# Designing a minibinder for a helicase/UvrB N-terminal domain-containing protein

Target sequence: MKSIFGRTGSGKTLVMLQLVKEAQDKGNRVIVLTDTIIRETDRRLKALGGNIDDTKLQYIPTMLDFPALFKLLLELPEYPNVKTSVFIDHPLDSKFQKVVDDLVIPLEKHLNMEFCFTKQLADTNSASVVVTETDGVGTSVAKTLIYDKDAIKELVSLIY

Starting binder: SKKKKEIKKKIKETREVLREIKKQIDEAADENKEMRRKYFREGKVSKEEYDKFIDEKLEEVKQLMYLFLEYLDLLKELKEALKQ

Here is the predicted structure of the unmutated complex.
């Protein structure tokens, strides 16, 4: 499970969309759960070189709470030969995010899926965007992005 | 074989349990949606009542999900046993 930490306006969604493009380049089926305007998200992904074809990308616009999130995740179709990358760009209350994280990690193993959440940093003015990866044994920092649009773009491209 | 028929029966039973767990999660989602409406749109529920309901639903869904994961493990083991 990946987590993209940052404050509002830090570029979390842009980092997420770069990871969406990376998943598409691997041949993964991509699902994006977002409450943002889909046309604007498509425009940004396309500018990053991503694919907005409905067979390669599915949007699920929703106002999620934690029961509805799990209902949705359990209803997602299983594809045994194709990894599904699920990106959740929807704020969860911090009370629920811990429980969601603990349940999603084992789901990745069972459902041939990988999950990525954008997460708000509580009570911080940090300009950084931090990408972490958790596999149920430990958490590692995959990337730290400085609040600089050029540095963010460069660092995201280096994940390849 | 006789062993494979028994495994297939257990697979069917395990899938039925997974469906029942999904149904209970669906019901919890519907109840949560109704409570959110009462709290955020109608203002007819206190913050204390809302918080208590949410804490209880969090625990309920958490236990259902752990049970779901256990039966997913069982299903995976049964499917592997069927392949030999």
């Amino acid at each position: 499970m990946k987590s993209i930490f940052g404050r509002t306006g830090s570029g979390k969604t842009l980092v997420m969309l770069q990871l969406v493009k990376e998943a598409q380049d691997k041949g993964n089926r991509v699902i994006v759960l977002t409450d943002t305007i889909i046309r604007e998200t498509d425009r940004r992904l396309k500018a990053l070189g991503g694919n907005i074809d409905d067979t390669k990308l599915q949007y699920i616009p929703t106002m999620l709470d934690f029961p509805a999130l799990f209902k949705l995740l359990l209803e997602l179709p299983e594809y045994p030969n194709v990894k599904t990358s699920v990106f959740i760009d929807h704020p969860l209350d911090s009370k629920f995010q811990k429980v969601v994280d603990d349940l999603v990690i084992p789901l990745e193993k069972h459902l041939n899926m990988e999950f990525c959440f954008t997460k708000q940093l509580a009570d911080t003015n940090s300009a950084s965007v931090v990408v972490t990866e958790t596999d149920g044994v430990g958490t590692s920092v995959a990337k730290t992005l400085i609040y600089d649009k050029d540095a963010i773009k460069e660092l995201v491209s280096l994940i390849y | 074989s006789k062993k494979k028929k028994e495994i297939k029966k257990k697979i069917k039973e395990t899938r039925e349990v997974l469906r029942e767990i999904k149904k209970q999660i669906d019901e919890a989602a519907d109840e949560n949606k109704e409570m959110r409406r009462k709290y955020f749109r109608e203002g007819k529920v206190s913050k204390e009542e809302y918080d208590k309901f949410i804490d209880e639903k969090l625990e309920e869904v958490k236990q259902l999900m752990y049970l779901f994961l256990e039966y997913l493990d069982l299903l995976k083991e049964l499917k592997e046993a069927l392949k030999q």

The binder lays two helices against a site formed by the target's helical stretches Phe66 to Glu75 and Lys95 to His110, with neighbouring loops. All structures and outcomes here are computed predictions, not measurements. Every substitution is in the binder, and each mutant is built from and compared with the best design so far.

## Mutant 1

Q: Lys22 hydrogen-bonds to the backbone of target Leu74, and both it and Phe68 rest against that leucine. What follows from changing lysine 22 to leucine and phenylalanine 68 to serine?

A: Predicted affinity falls sharply, and no reliable pose emerges. Losing the hydrogen bond, the aromatic cover over Leu74, or both may be responsible.

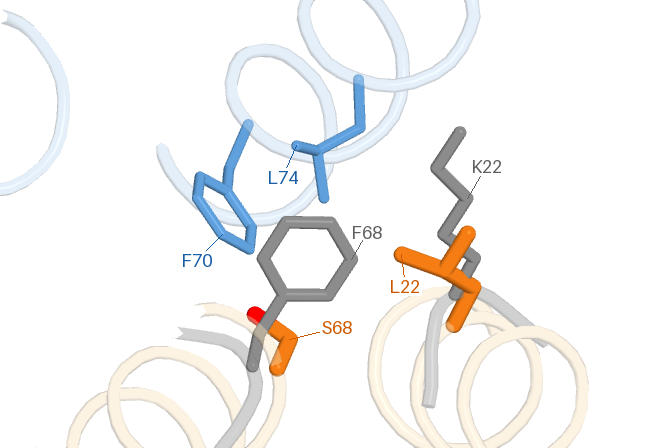
Lysine 22 to leucine and phenylalanine 68 to serine near target Phe70 and Leu74, with old side chains gray, new ones orange and target residues blue. Throughout, dashed lines are the polar contacts of just the one model drawn; the text follows the consensus of the predictions, so the two can differ.

## Mutant 2

Q: Arg36 grazes target Met63 and Asp65. What does arginine 36 to glutamate do?

A: It is predicted to be harmless but brings no gain, and is not kept. Glu36 only brushes target Leu64, so charge here seems to matter little.

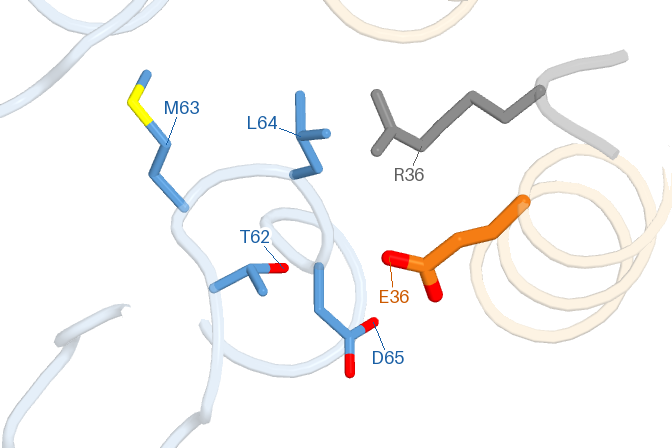
Arginine 36 to glutamate, with target Thr62, Met63, Leu64 and Asp65.

## Mutant 3

Q: Asp26 touches target Lys71 near Glu75, Phe68 covers target Leu74, and Arg36 and Lys76 make only glancing contacts. How do aspartate 26 to serine, arginine 36 to lysine, phenylalanine 68 to glutamate and lysine 76 to glutamine fare together?

A: The mutant underperforms in silico, with an uncertain binding mode. A charge beside the greasy Leu74 is a plausible cause, though it is not tested alone.

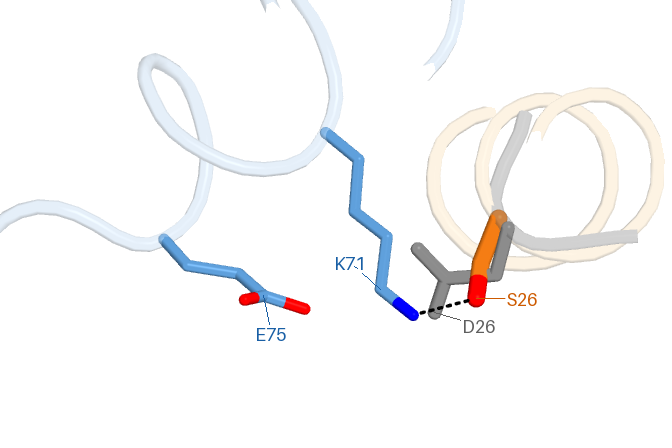
Aspartate 26 to serine, with target Lys71 and Glu75.

## Mutant 4

Q: Tyr66 lies against target Leu103, and Leu69 against target Pro106 and Leu107. What about tyrosine 66 to phenylalanine with leucine 69 to glutamate?

A: Predicted affinity decreases greatly, and the binder cannot be placed with confidence. Phenylalanine keeps the ring, so the likelier problem is a carboxylate on a nonpolar patch.

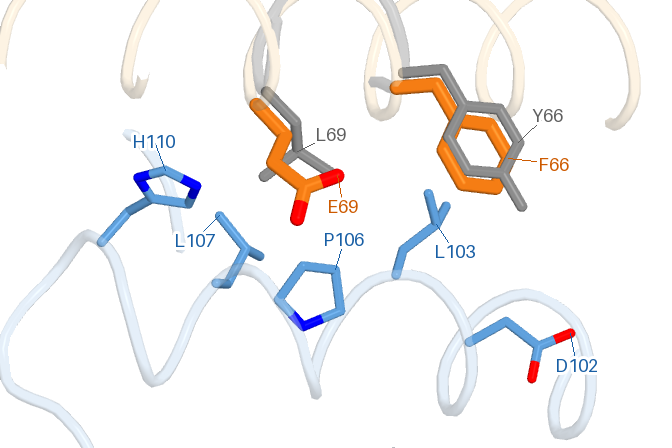
Leucine 69 to glutamate and tyrosine 66 to phenylalanine, overlaid on the earlier design's pose, with target Leu103, Pro106, Leu107 and His110.

## Mutant 5

Q: On the target, Ile25 touches Lys71, Lys62 touches Val99, Met65 reaches Phe70, Leu74, Leu103 and Leu107, and Asp73 hydrogen-bonds to His110. What comes of isoleucine 25 to leucine, lysine 62 to glutamate, methionine 65 to phenylalanine and aspartate 73 to glutamate?

A: The set is predicted to be very harmful and yields no dependable pose. A rigid ring at 65 might crowd the interface, but any of the four could contribute.

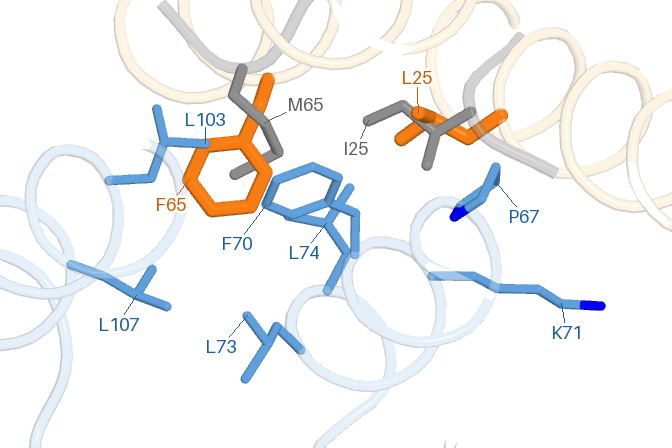
Methionine 65 to phenylalanine and isoleucine 25 to leucine, with target Phe70, Lys71, Leu74, Leu103 and Leu107.

## Mutant 6

Q: Lys57 has no lasting contact with the target. Does lysine 57 to serine matter?

A: Predicted affinity holds about level, and the starting design stays. Ser57 meets target Phe66, but the hydrogen bond from Asn32 to target Asp65 and some packing on target His110 disappear, perhaps cancelling any gain.

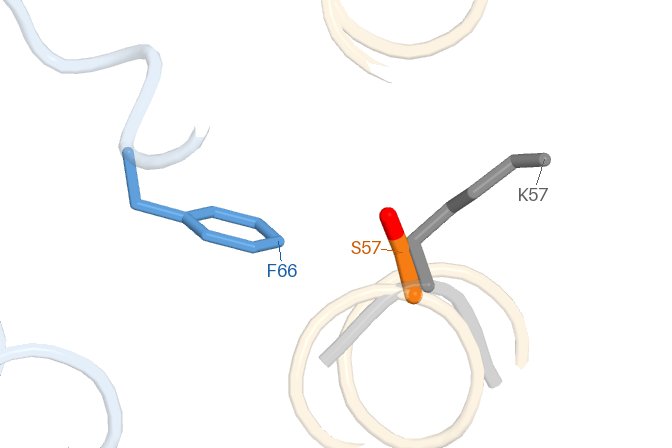
Lysine 57 to serine, with target Phe66.

## Mutant 7

Q: Ala28 skims target Pro67 and Ala29 rests on it. Leu58 sits among target Phe66, Lys95, Phe96 and Val99, and Leu72 touches target His110. What happens with alanine 28 to glutamine, alanine 29 to isoleucine, leucine 58 to alanine and leucine 72 to glutamate?

A: Predicted affinity falls steeply, leaving the pose unresolved. Shrinking Leu58 could empty a hydrophobic pocket, though the other substitutions may share the blame.

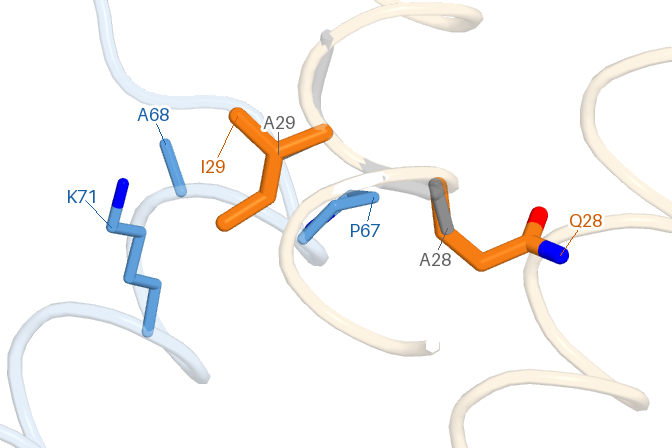
Alanine 29 to isoleucine and alanine 28 to glutamine, with target Pro67, Ala68 and Lys71.

## Mutant 8

Q: Arg36 sits loosely beside target Met63 and Asp65. What is the effect of arginine 36 to tyrosine?

A: Predicted affinity is essentially unchanged, so arginine stays. Tyr36 leans on target Leu64 and the binder shifts. Glu59 gains a salt bridge to target Lys98, while Leu58 loses target Phe96, apparently an even trade.

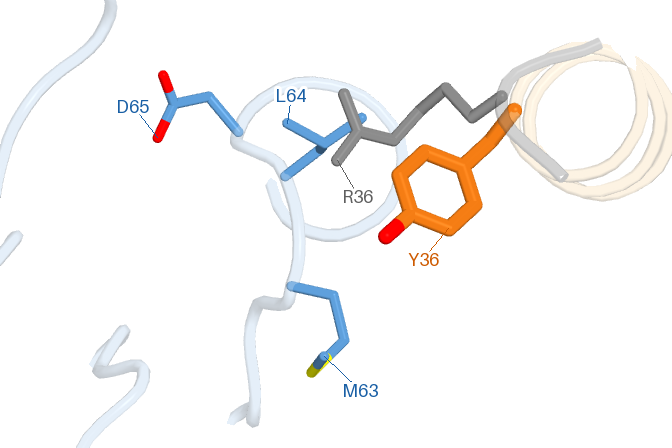
Arginine 36 to tyrosine, with target Met63, Leu64 and Asp65.

## Mutant 9

Q: Asp26 touches target Lys71 but lies near the similarly charged Glu75. Met65 spans target Phe70, Leu74, Leu103 and Leu107. How do aspartate 26 to alanine and methionine 65 to valine perform?

A: Predicted affinity rises, and both are carried forward. Ala26 grazes target Leu74, while Val65 contacts target Leu73 and Leu103. Relief of charge repulsion, a closer fit around the compact valine, or both could explain it.

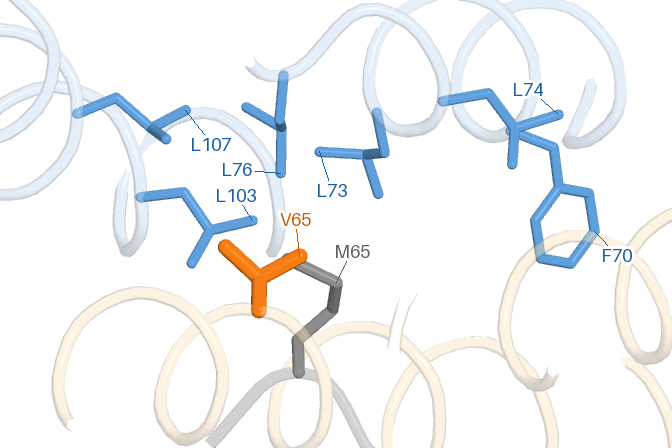
Methionine 65 to valine, with target Phe70, Leu73, Leu74, Leu103 and Leu107.

## Mutant 10

Q: Arg36 now rests on target Pro67, and Leu58 still sits among target Phe66, Lys95, Phe96 and Val99. What do arginine 36 to glutamine and leucine 58 to phenylalanine do?

A: The pair underperforms in silico. Gln36 reaches target Leu64, but Phe58 keeps only the Phe66 and Val99 contacts. The ring may suit this pocket less well than leucine.

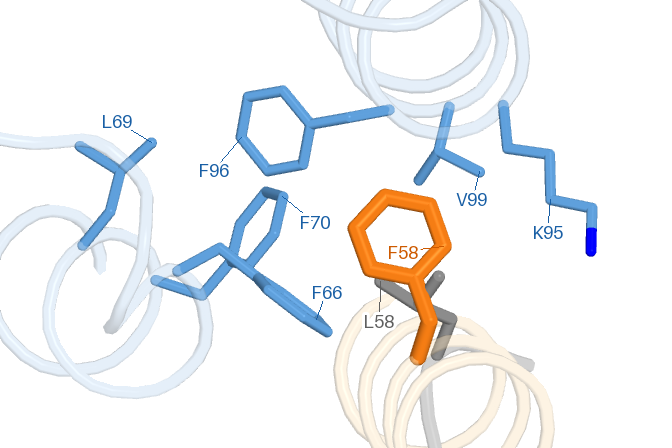
Leucine 58 to phenylalanine, with target Phe66, Lys95, Phe96 and Val99.

## Mutant 11

Q: Lys33 makes no regular target contact, while Leu58 occupies its pocket. What if lysine 33 to arginine accompanies leucine 58 to phenylalanine?

A: Predicted affinity decreases. Arg33 brushes target Asp65 and Ala68, and Phe58 retains all of leucine's partners, so the contacts do not explain the drop. Phe58, shared with mutant 10, is the main suspect.

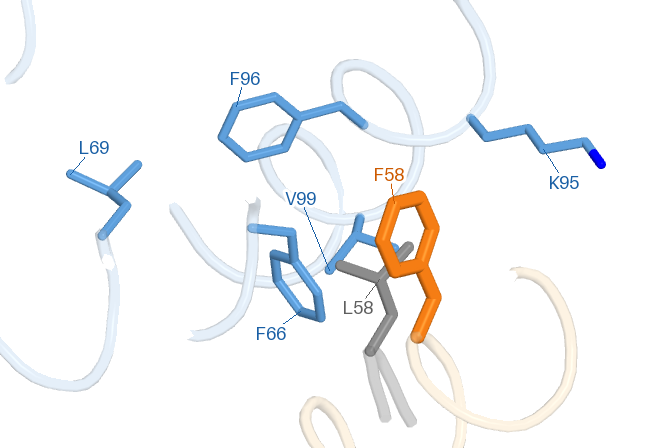
Leucine 58 to phenylalanine, with target Phe66, Leu69, Lys95, Phe96 and Val99.

## Mutant 12

Q: Ile25, Ala29 and Arg36 currently touch target Leu74, Phe70 and Pro67 respectively, and Lys33 is free. What results from isoleucine 25 to valine, alanine 29 to valine, lysine 33 to arginine and arginine 36 to glutamine?

A: The mutant outperforms the best design so far in silico, and all four are kept. Both valines meet target Lys71, and Val29 also covers target Pro67. Arg33 forms a salt bridge with target Asp65, while Gln36, Phe40 and Asn32 engage target Leu64.

The first helix seems better seated, although no substitution earns sole credit. Arg33 and Gln36 both appear here, which adds to the suspicion of Phe58 in mutants 10 and 11.

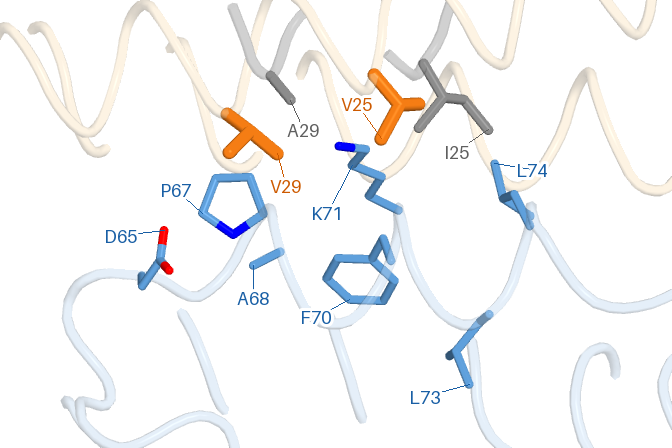
Isoleucine 25 to valine and alanine 29 to valine, with target Pro67, Phe70, Lys71 and Leu74.

## Mutant 13

Q: Lys57 now lies against target Phe66. How does lysine 57 to leucine fare?

A: It is predicted to be helpful and is carried forward. Leu57 only grazes target Pro67, so direct contacts offer little explanation. Leucine may support the helix while removing a charge near a nonpolar surface. Serine, tried on the starting design, removes that charge too but favors helices less.

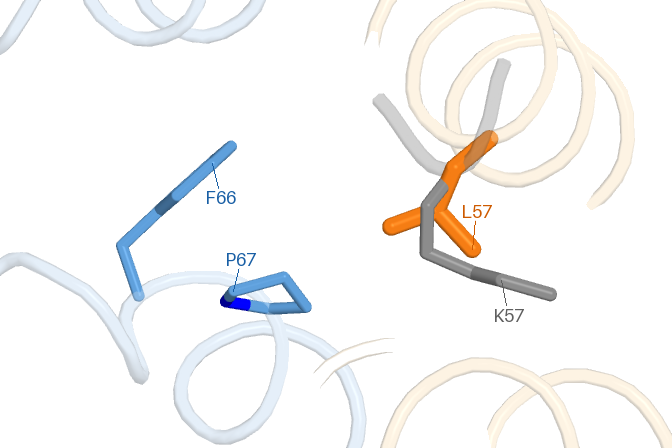
Lysine 57 to leucine, with target Phe66 and Pro67.

## Mutant 14

Q: Leu69 nestles among target Pro106, Leu107, His110 and Leu111. What does leucine 69 to threonine do?

A: Predicted affinity falls a long way, so leucine stays. Thr69 reaches only His110, and new contacts from Leu72, Asp73 and Lys76 do not compensate. The shorter, more polar side chain probably leaves the pocket underfilled.

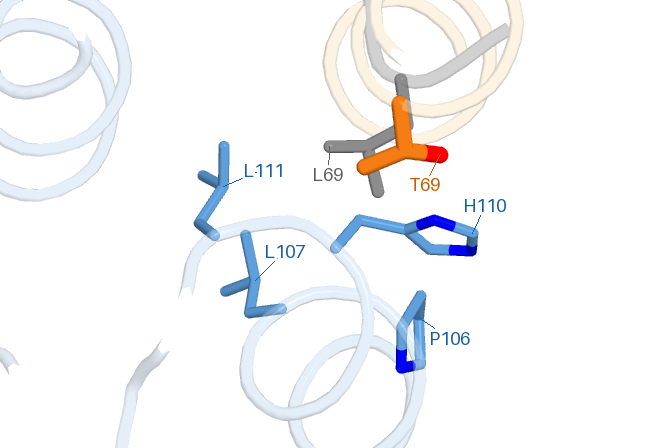
Leucine 69 to threonine, with target Pro106, Leu107, His110 and Leu111.

## Mutant 15

Q: With Leu69 in that same pocket, what about leucine 69 to alanine?

A: This too is predicted to be very harmful. Ala69 touches only target His110, and a new contact between Phe68 and target Leu111 does not make up for it. Alanine is nonpolar and helix-friendly, so lost bulk is the likely cause.

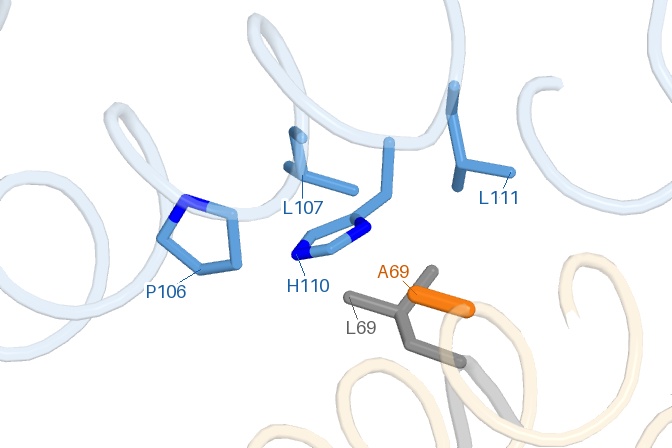
Leucine 69 to alanine, with target Pro106, Leu107, His110 and Leu111.

## What this target wants from a binder

The best design overall is mutant 13, which combines Val25, Ala26, Val29, Arg33, Gln36, Leu57 and Val65. It far outperforms the start in silico, with a confidently modelled interface.

Final sequence: SKKKKEIKKKIKETREVLREIKKQVAEAVDENREMQRKYFREGKVSKEEYDKFIDELLEEVKQLVYLFLEYLDLLKELKEALKQ

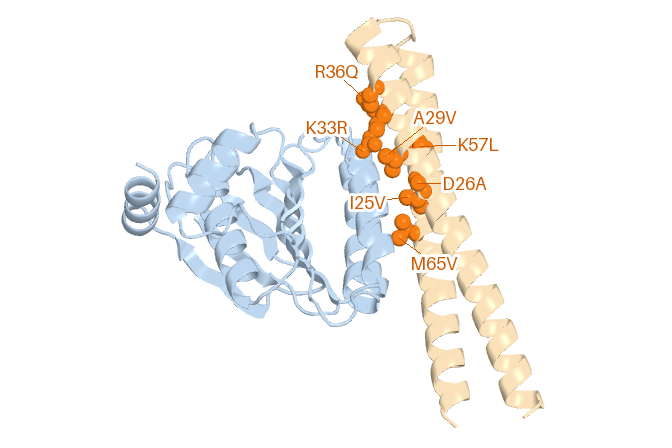
The final complex, with the target pale blue, the binder pale orange and side chains that differ from the start as orange spheres.

The predictions favor a hydrophobic core on the binder's second helix. Leu69 against target Pro106, Leu107, His110 and Leu111 has the clearest support. Less directly, they favor Leu58 in the pocket by target Phe66 and Phe96, a compact Val65 against target Phe70 and Leu103, and Phe68 over target Leu74. Leucine at 57 helps from the edge.

On the first helix they favor, as a group, small nonpolar side chains at 25, 26 and 29 along target Pro67 to Leu74. Position 36 tolerates varied chemistry. Around the rim, binder Arg33, Asp55 and Lys62 form modelled salt bridges with target Asp65, Lys95 and Asp102 respectively, and binder Asp73 hydrogen-bonds to target His110, though none is tested alone.

Above all, the predictions argue against small or polar residues at 69. On evidence from combined substitutions only, they also discourage alanine at 58, phenylalanine at 58 or 65, and polar replacements for Phe68.